Client: Which surface does this antibody Fv cover? The target is a Halothiobacillus pyrimidine/purine nucleoside phosphorylase.

Target: MAITHNSYFDGAVQSLAFDFGNAGATVGVLAPGDHVFNLKARETMTVVAGKMFVTINDMAEFPAAAGTTFDAPEGCTLRMRCDVDTAYLCEFH

Starting design: VH: QVQLVQSGAEVKKPGSSVKVSCKASGYTFRFNNIHWVRQAPGQGLEWMGVINPLYDIIDYNQRFKGRVTITADESTSTAYMELSSLRSEDTAVYYCARIGFDNSYLDYWGQGTLVTVSS VL: DIVMTQTPLSLSVTPGQPASISCRSSRSLLKKDGDTLLHWYLQKPGQSPQLLIYKVSNRFIGVPDRFSGSGSGTDFTLKISRVEAEDVGVYYCSQSYEKPITFGQGTKLEIK

Predicted starting complex, target first:
Amino acid sequence: MAITHNSYFDGAVQSLAFDFGNAGATVGVLAPGDHVFNLKARETMTVVAGKMFVTINDMAEFPAAAGTTFDAPEGCTLRMRCDVDTAYLCEFH
Amino acid sequence: QVQLVQSGAEVKKPGSSVKVSCKASGYTFRFNNIHWVRQAPGQGLEWMGVINPLYDIIDYNQRFKGRVTITADESTSTAYMELSSLRSEDTAVYYCARIGFDNSYLDYWGQGTLVTVSS
Amino acid sequence: DIVMTQTPLSLSVTPGQPASISCRSSRSLLKKDGDTLLHWYLQKPGQSPQLLIYKVSNRFIGVPDRFSGSGSGTDFTLKISRVEAEDVGVYYCSQSYEKPITFGQGTKLEIK
């Protein structure tokens, strides 16, 4: 698979997709803001730099600083709020 | 070998709907946006909209406001375009096309689907 | 919407001779990152469009080096140094600077 660049929300979220495992992965950056995605597949997120505040569906928001890994289940609404540029690794399952 | 294979030609009456499919192979479907472009007989190309299959993020050309619906099914690697309330001027060949690296150009195109709208 | 204007709309060329197609956009296609989002497609008779040149001057894989693109801002040119029989078709310029993506009217190239 060739590396693919995706841009969301007028450039506020940008990612590079690459071949990894069976279902691929992305590395990306969130600009400050509140970013909402509706997931079709389960994702494992690792925050690489910066900090985000994560809401999965209607559950309580939790902080994810650099080094934090969390799972977002298939079919969920994933809200990622950040006050600074925040880099991440996302693995798809 | 990236390939986009579209459903067959259709003849439709005014006021009905058509749904064209675009099955992708040769790459990881979820990561590349799929665009839809049409071409009326003897005319140029008109962009209809785009879907990001990973998150179902969709953008439509306002000229089709409310008449076009674009969807994607990850499990079958297939994108769909549905055009409702068909008119005679919707007679065209409908293409799906994949976005290339850096999200700027359409690198691979389907073979096209002729939709004829006649009374 | 960004209007793309091609000239000429039709060309008839003797094999082996050069051809030149102009494309003008109603606004600059230069992005902040330095990329200019102007592309050229060829639609051969009975076929779907195929990518020829992206971002003004980059040949897509498999495109012969007799095809070249140039230009900046709002004025762009596609050149074919020596036209061959397989070059017959309709050439479209296109911008992806903003949505909706728009195309020129097309330039039909024929062999005489």

Consultant: The heavy chain covers strands and loops around target I3 to Y8, A23 to T26 and F37 to E43, plus A17 and F92. Numbering runs sequentially along each chain. All structures and outcomes here are computed, and none has experimental backing.

Client: Heavy-chain N32, in CDR-H1, only grazes target T4. Is N to Q at position 32 an upgrade?

Consultant: Yes, a predicted upgrade, and our new baseline. Q32 rests against T4, probably thanks to its extra methylene. Heavy-chain I57 also gains target F9, N103 gains target H5, and F101 trades target I3 for A2.

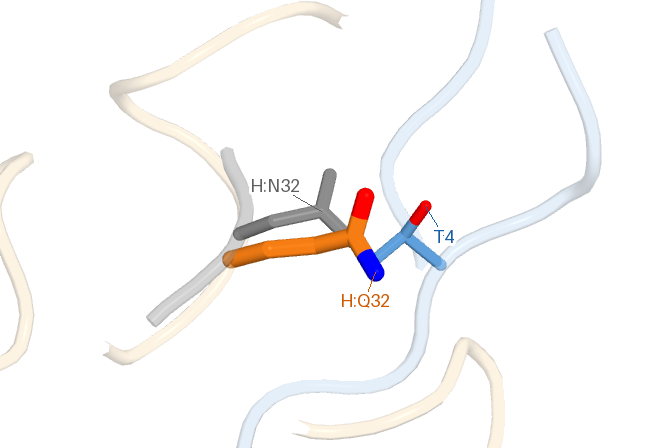
Heavy-chain N to Q at position 32 beside target T4, with the old side chain gray, the new one orange and the target blue. In every panel, a dashed line is a polar contact in that particular model; only those that persist from model to model count as bonds in the text.

Client: Heavy-chain F31 touches target M1, A17, G24 and F92, and its backbone hydrogen-bonds to N6. Does F to L at position 31 weaken binding?

Consultant: Yes, the prediction is weaker. L31 keeps only M1 and the backbone bond. Leucine seems too small to span the patch the ring covers.

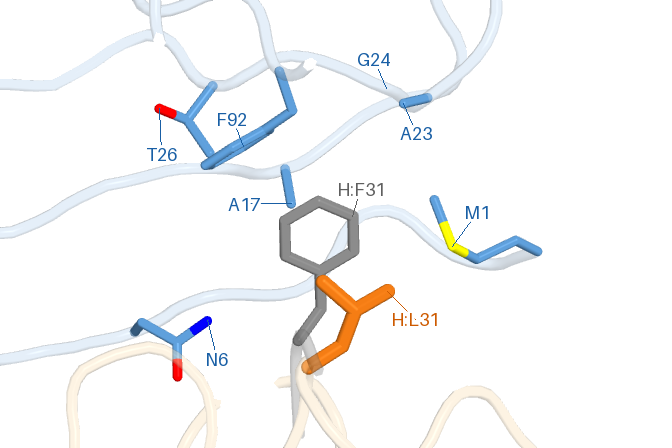
Heavy-chain F to L at position 31, with target M1, N6, A17, G24 and F92.

Client: Heavy-chain R30 hydrogen-bonds to the backbone of target A23. Is R to K at position 30 likely to strengthen binding?

Consultant: Yes, likely, and this mutant becomes the baseline. K30 keeps that bond and also leans on target F92. Its slimmer tip may let it settle closer.

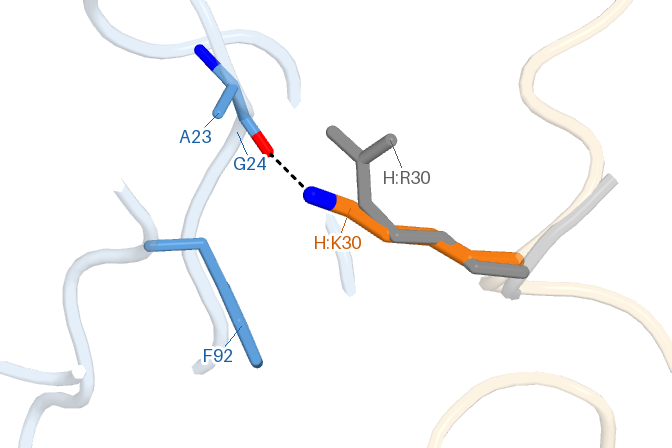
Heavy-chain R to K at position 30, near target A23, G24 and F92.

Client: In CDR-H2, heavy-chain N52 lies against target Y8 and hydrogen-bonds to it. If built, would N to D at position 52 beat the baseline?

Consultant: Probably not; it should fall short. D52 keeps both interactions and heavy-chain F101 gains target T4, so the contacts don't explain it. Partly burying a charge may be costly.

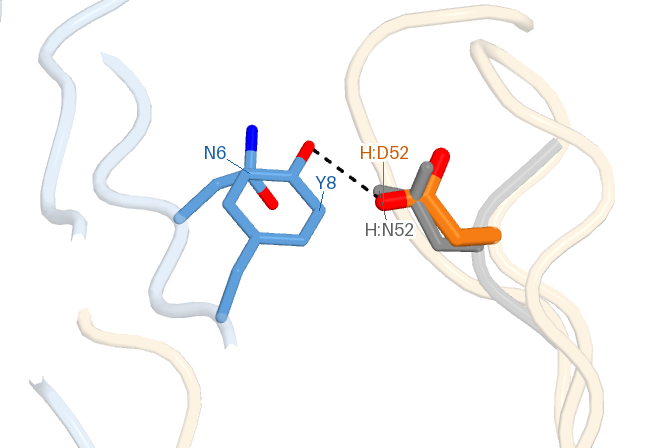
Heavy-chain N to D at position 52, near target N6 and Y8.

Client: In CDR-H3, heavy-chain F101 touches target A2 and pairs with H5 through a backbone hydrogen bond. Is F to Y at position 101 an upgrade?

Consultant: No, a predicted sidegrade, so F stays. Y101 makes the same contacts, and heavy-chain Q32 gains a hydrogen bond to target T4. The hydroxyl apparently adds little.

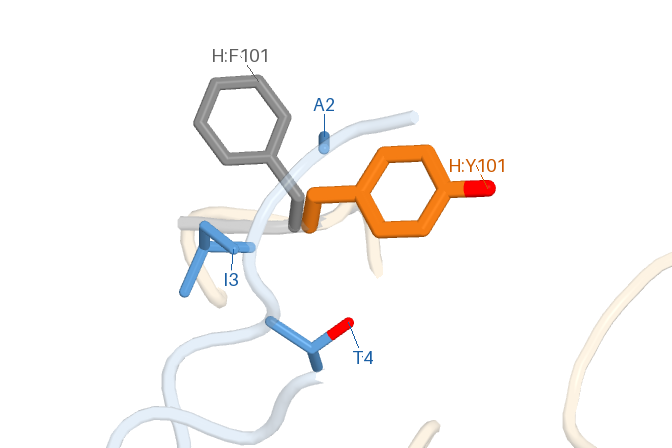
Heavy-chain F to Y at position 101, beside target A2, I3 and T4.

Client: Heavy-chain L54 touches target F92, while heavy-chain D56 lies against target K40 in a salt bridge. Do L to F at position 54 and D to N at position 56 together weaken binding?

Consultant: Yes, it is predicted to be far weaker, with no reliable placement on the target. The ring may crowd F92, or neutralizing the bridge may hurt; this pair can't tell us which.

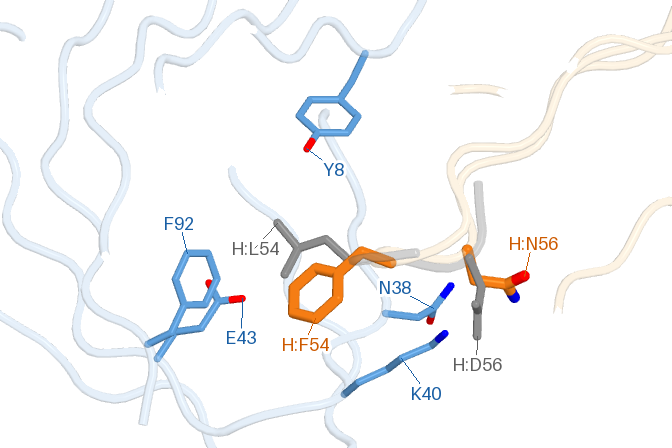
Heavy-chain L to F at position 54 and D to N at position 56, with target K40 and F92.

Client: Heavy-chain Y55 nestles among target Y8, F37, L39 and E43, hydrogen-bonding to E43. Is Y to D at position 55 likely to strengthen binding?

Consultant: No, it probably weakens it greatly, and the modelled complex becomes uncertain. Aspartate presumably leaves this largely hydrophobic pocket unfilled and brings a negative charge near E43.

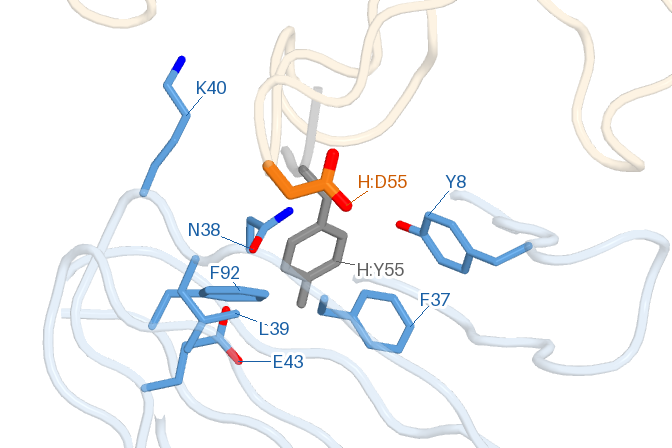
Heavy-chain Y to D at position 55, among target Y8, F37, L39 and E43.

Client: Back to heavy-chain F101, by target A2 and H5. Would F to K at position 101 beat the baseline?

Consultant: Probably not; they'd be even, so we keep F. K101 retains A2 and the backbone bond and adds target T4. That suggests the ring is dispensable.

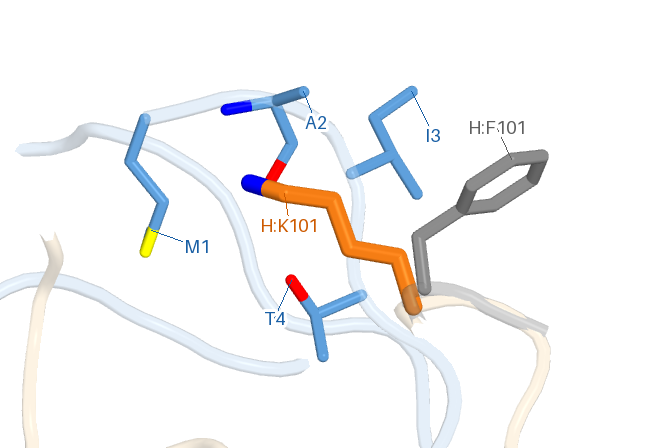
Heavy-chain F to K at position 101, beside target M1 through T4.

Client: Heavy-chain N103 rests against target H5. Is N to Q at position 103 an upgrade?

Consultant: No, a predicted downgrade. Yet Q103 touches target H5 and N6, hydrogen-bonding to N6 and the H5 backbone, while heavy-chain F101 gains target T4. The added contacts leave the loss unexplained.

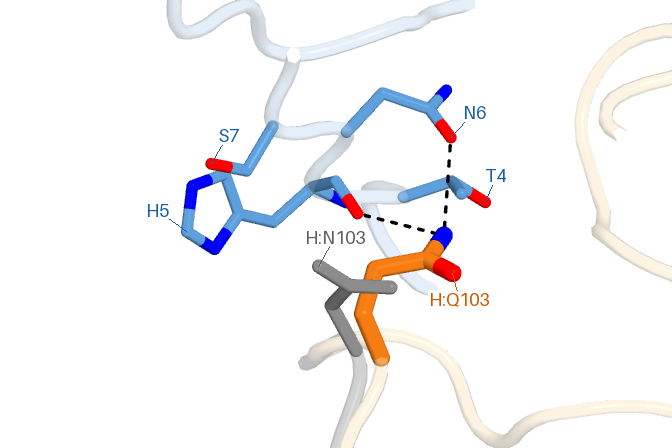
Heavy-chain N to Q at position 103, along target T4 through S7.

Client: Heavy-chain Y55 fills the pocket by target F37, and heavy-chain D56 pairs with target K40. Do Y to I at position 55 and D to W at position 56 make a weaker binder?

Consultant: Yes, much weaker by prediction, with no trustworthy binding arrangement. Isoleucine cannot hydrogen-bond to target E43 and tryptophan cannot form the salt bridge, so either could be responsible.

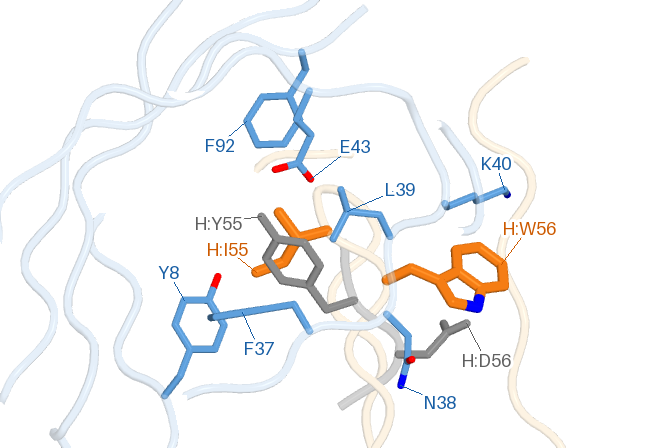
Heavy-chain Y to I at position 55 and D to W at position 56, with target Y8, F37, K40 and E43.

Client: Take heavy-chain N103 again, against target H5. Is N to D at position 103 likely to strengthen binding?

Consultant: No, it probably weakens it. D103 only brushes target H5 and S7. A carboxylate may prefer water to this surface.

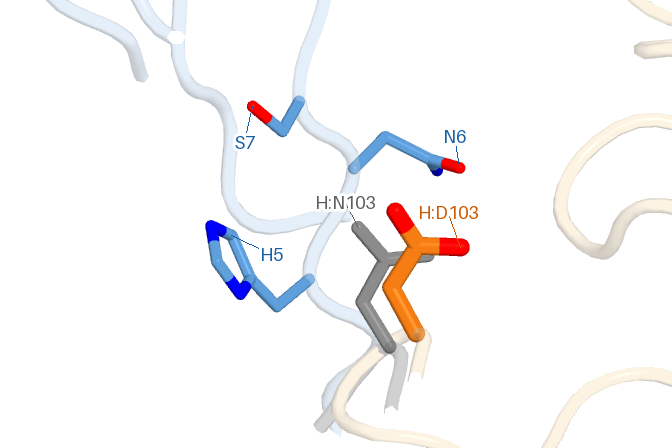
Heavy-chain N to D at position 103, near target H5, N6 and S7.

Client: And at that same contact with target H5, would heavy-chain N to Y at position 103 beat the baseline?

Consultant: It is expected to fall short. Y103 spreads over target H5, N6 and S7, hydrogen-bonding to the S7 backbone. However, heavy-chain F101 shifts from target A2 toward T4 and H5, and framework A72 loses its backbone bond to target K40. The bulk may nudge the whole binder.

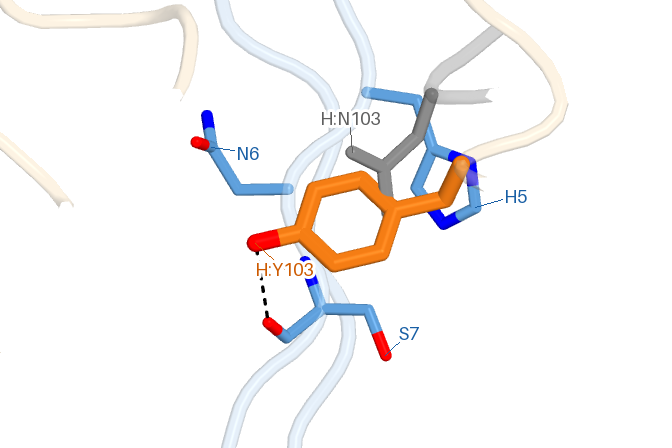
Heavy-chain N to Y at position 103, along target H5, N6 and S7.

Client: Heavy-chain L54 touches target F92, and heavy-chain F101 meets target A2 and H5. Is L to N at position 54 with F to D at position 101 an upgrade?

Consultant: Yes, a predicted upgrade, and both swaps enter the baseline. N54 still touches F92, while D101 trades A2 for T4 and keeps the backbone bond. Heavy-chain F31 gains target T26, and heavy-chain D56 lies less snugly against target K40 but keeps the bridge. Perhaps these sites suit small polar residues, though neither swap can be credited alone.

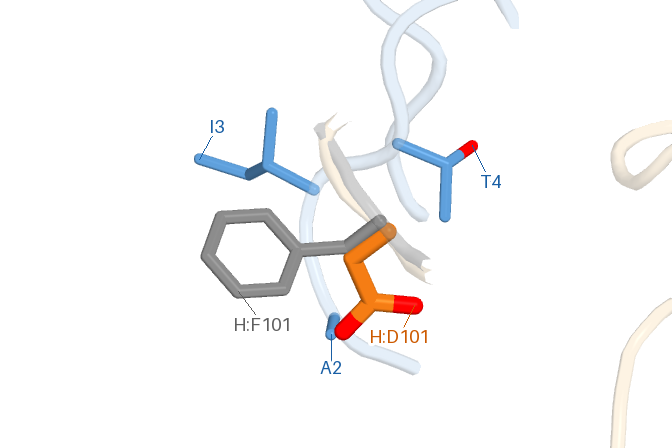
Heavy-chain F to D at position 101, beside target A2, I3 and T4.

Client: Heavy-chain N52 hydrogen-bonds to target Y8, and heavy-chain N103 touches target H5. Do N to P at position 52 and N to G at position 103 weaken binding?

Consultant: Yes, the predicted loss is large. P52 touches Y8 without the hydrogen bond, and G103 hardly reaches H5. Heavy-chain N54 and D101 lose target F92 and T4 respectively, though heavy-chain Y55 gains F92 and E74 gains target K40. Either swap could reshape its loop.

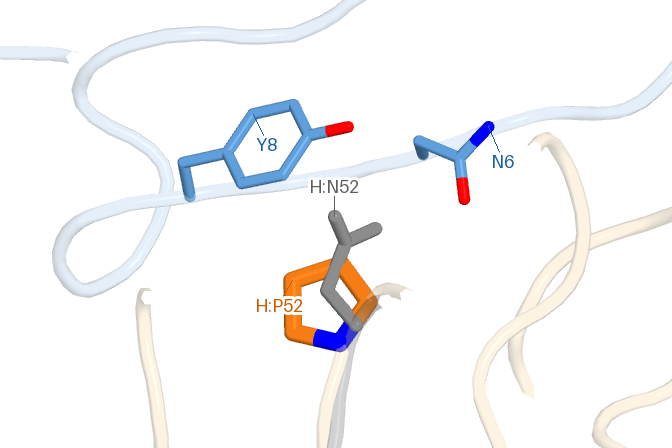
Heavy-chain N to P at position 52, near target N6 and Y8.

Client: Heavy-chain D102 just skims target H5. Is D to N at position 102 likely to strengthen binding?

Consultant: No, it probably weakens it greatly. N102 skims H5 too, while heavy-chain D101 loses target T4 and heavy-chain Q32 gains a hydrogen bond to it. Such small shifts hardly explain the drop; the charge may help hold CDR-H3 in shape.

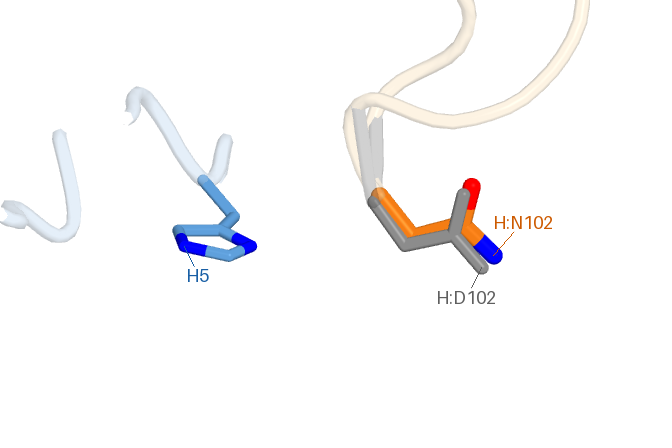
Heavy-chain D to N at position 102, beside target H5.

Client: Which design comes out best?

Consultant: The one carrying heavy-chain K30, Q32, N54 and D101, predicted to bind far better than the start, with a confidently modelled interface.

Its sequence: VH: QVQLVQSGAEVKKPGSSVKVSCKASGYTFKFQNIHWVRQAPGQGLEWMGVINPNYDIIDYNQRFKGRVTITADESTSTAYMELSSLRSEDTAVYYCARIGDDNSYLDYWGQGTLVTVSS VL: DIVMTQTPLSLSVTPGQPASISCRSSRSLLKKDGDTLLHWYLQKPGQSPQLLIYKVSNRFIGVPDRFSGSGSGTDFTLKISRVEAEDVGVYYCSQSYEKPITFGQGTKLEIK

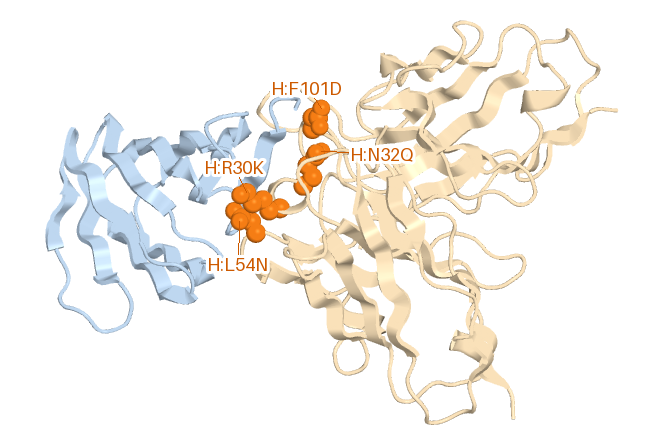
The final complex, with the target pale blue, the binder pale orange and the changed side chains as orange spheres.

Client: So what does this target want?

Consultant: The predictions favor two aromatic heavy-chain anchors: F31 across target A17, G24 and F92, and Y55 in the pocket by target F37 and E43. Around them, they favor heavy-chain K30 reaching target A23 and F92, Q32 against target T4, neutral N52 at target Y8, and N103 at target H5. Heavy-chain D102 is worth keeping despite its slight contact, as is probably D56 opposite target K40, though it never changes alone.

Heavy-chain position 101 tolerates varied side chains, probably because its backbone bonds to target H5; D there does best, together with N54. The predictions argue against shrinking either anchor, adding negative charge at heavy-chain 52, 55 or 103, or enlarging 103 just to collect contacts.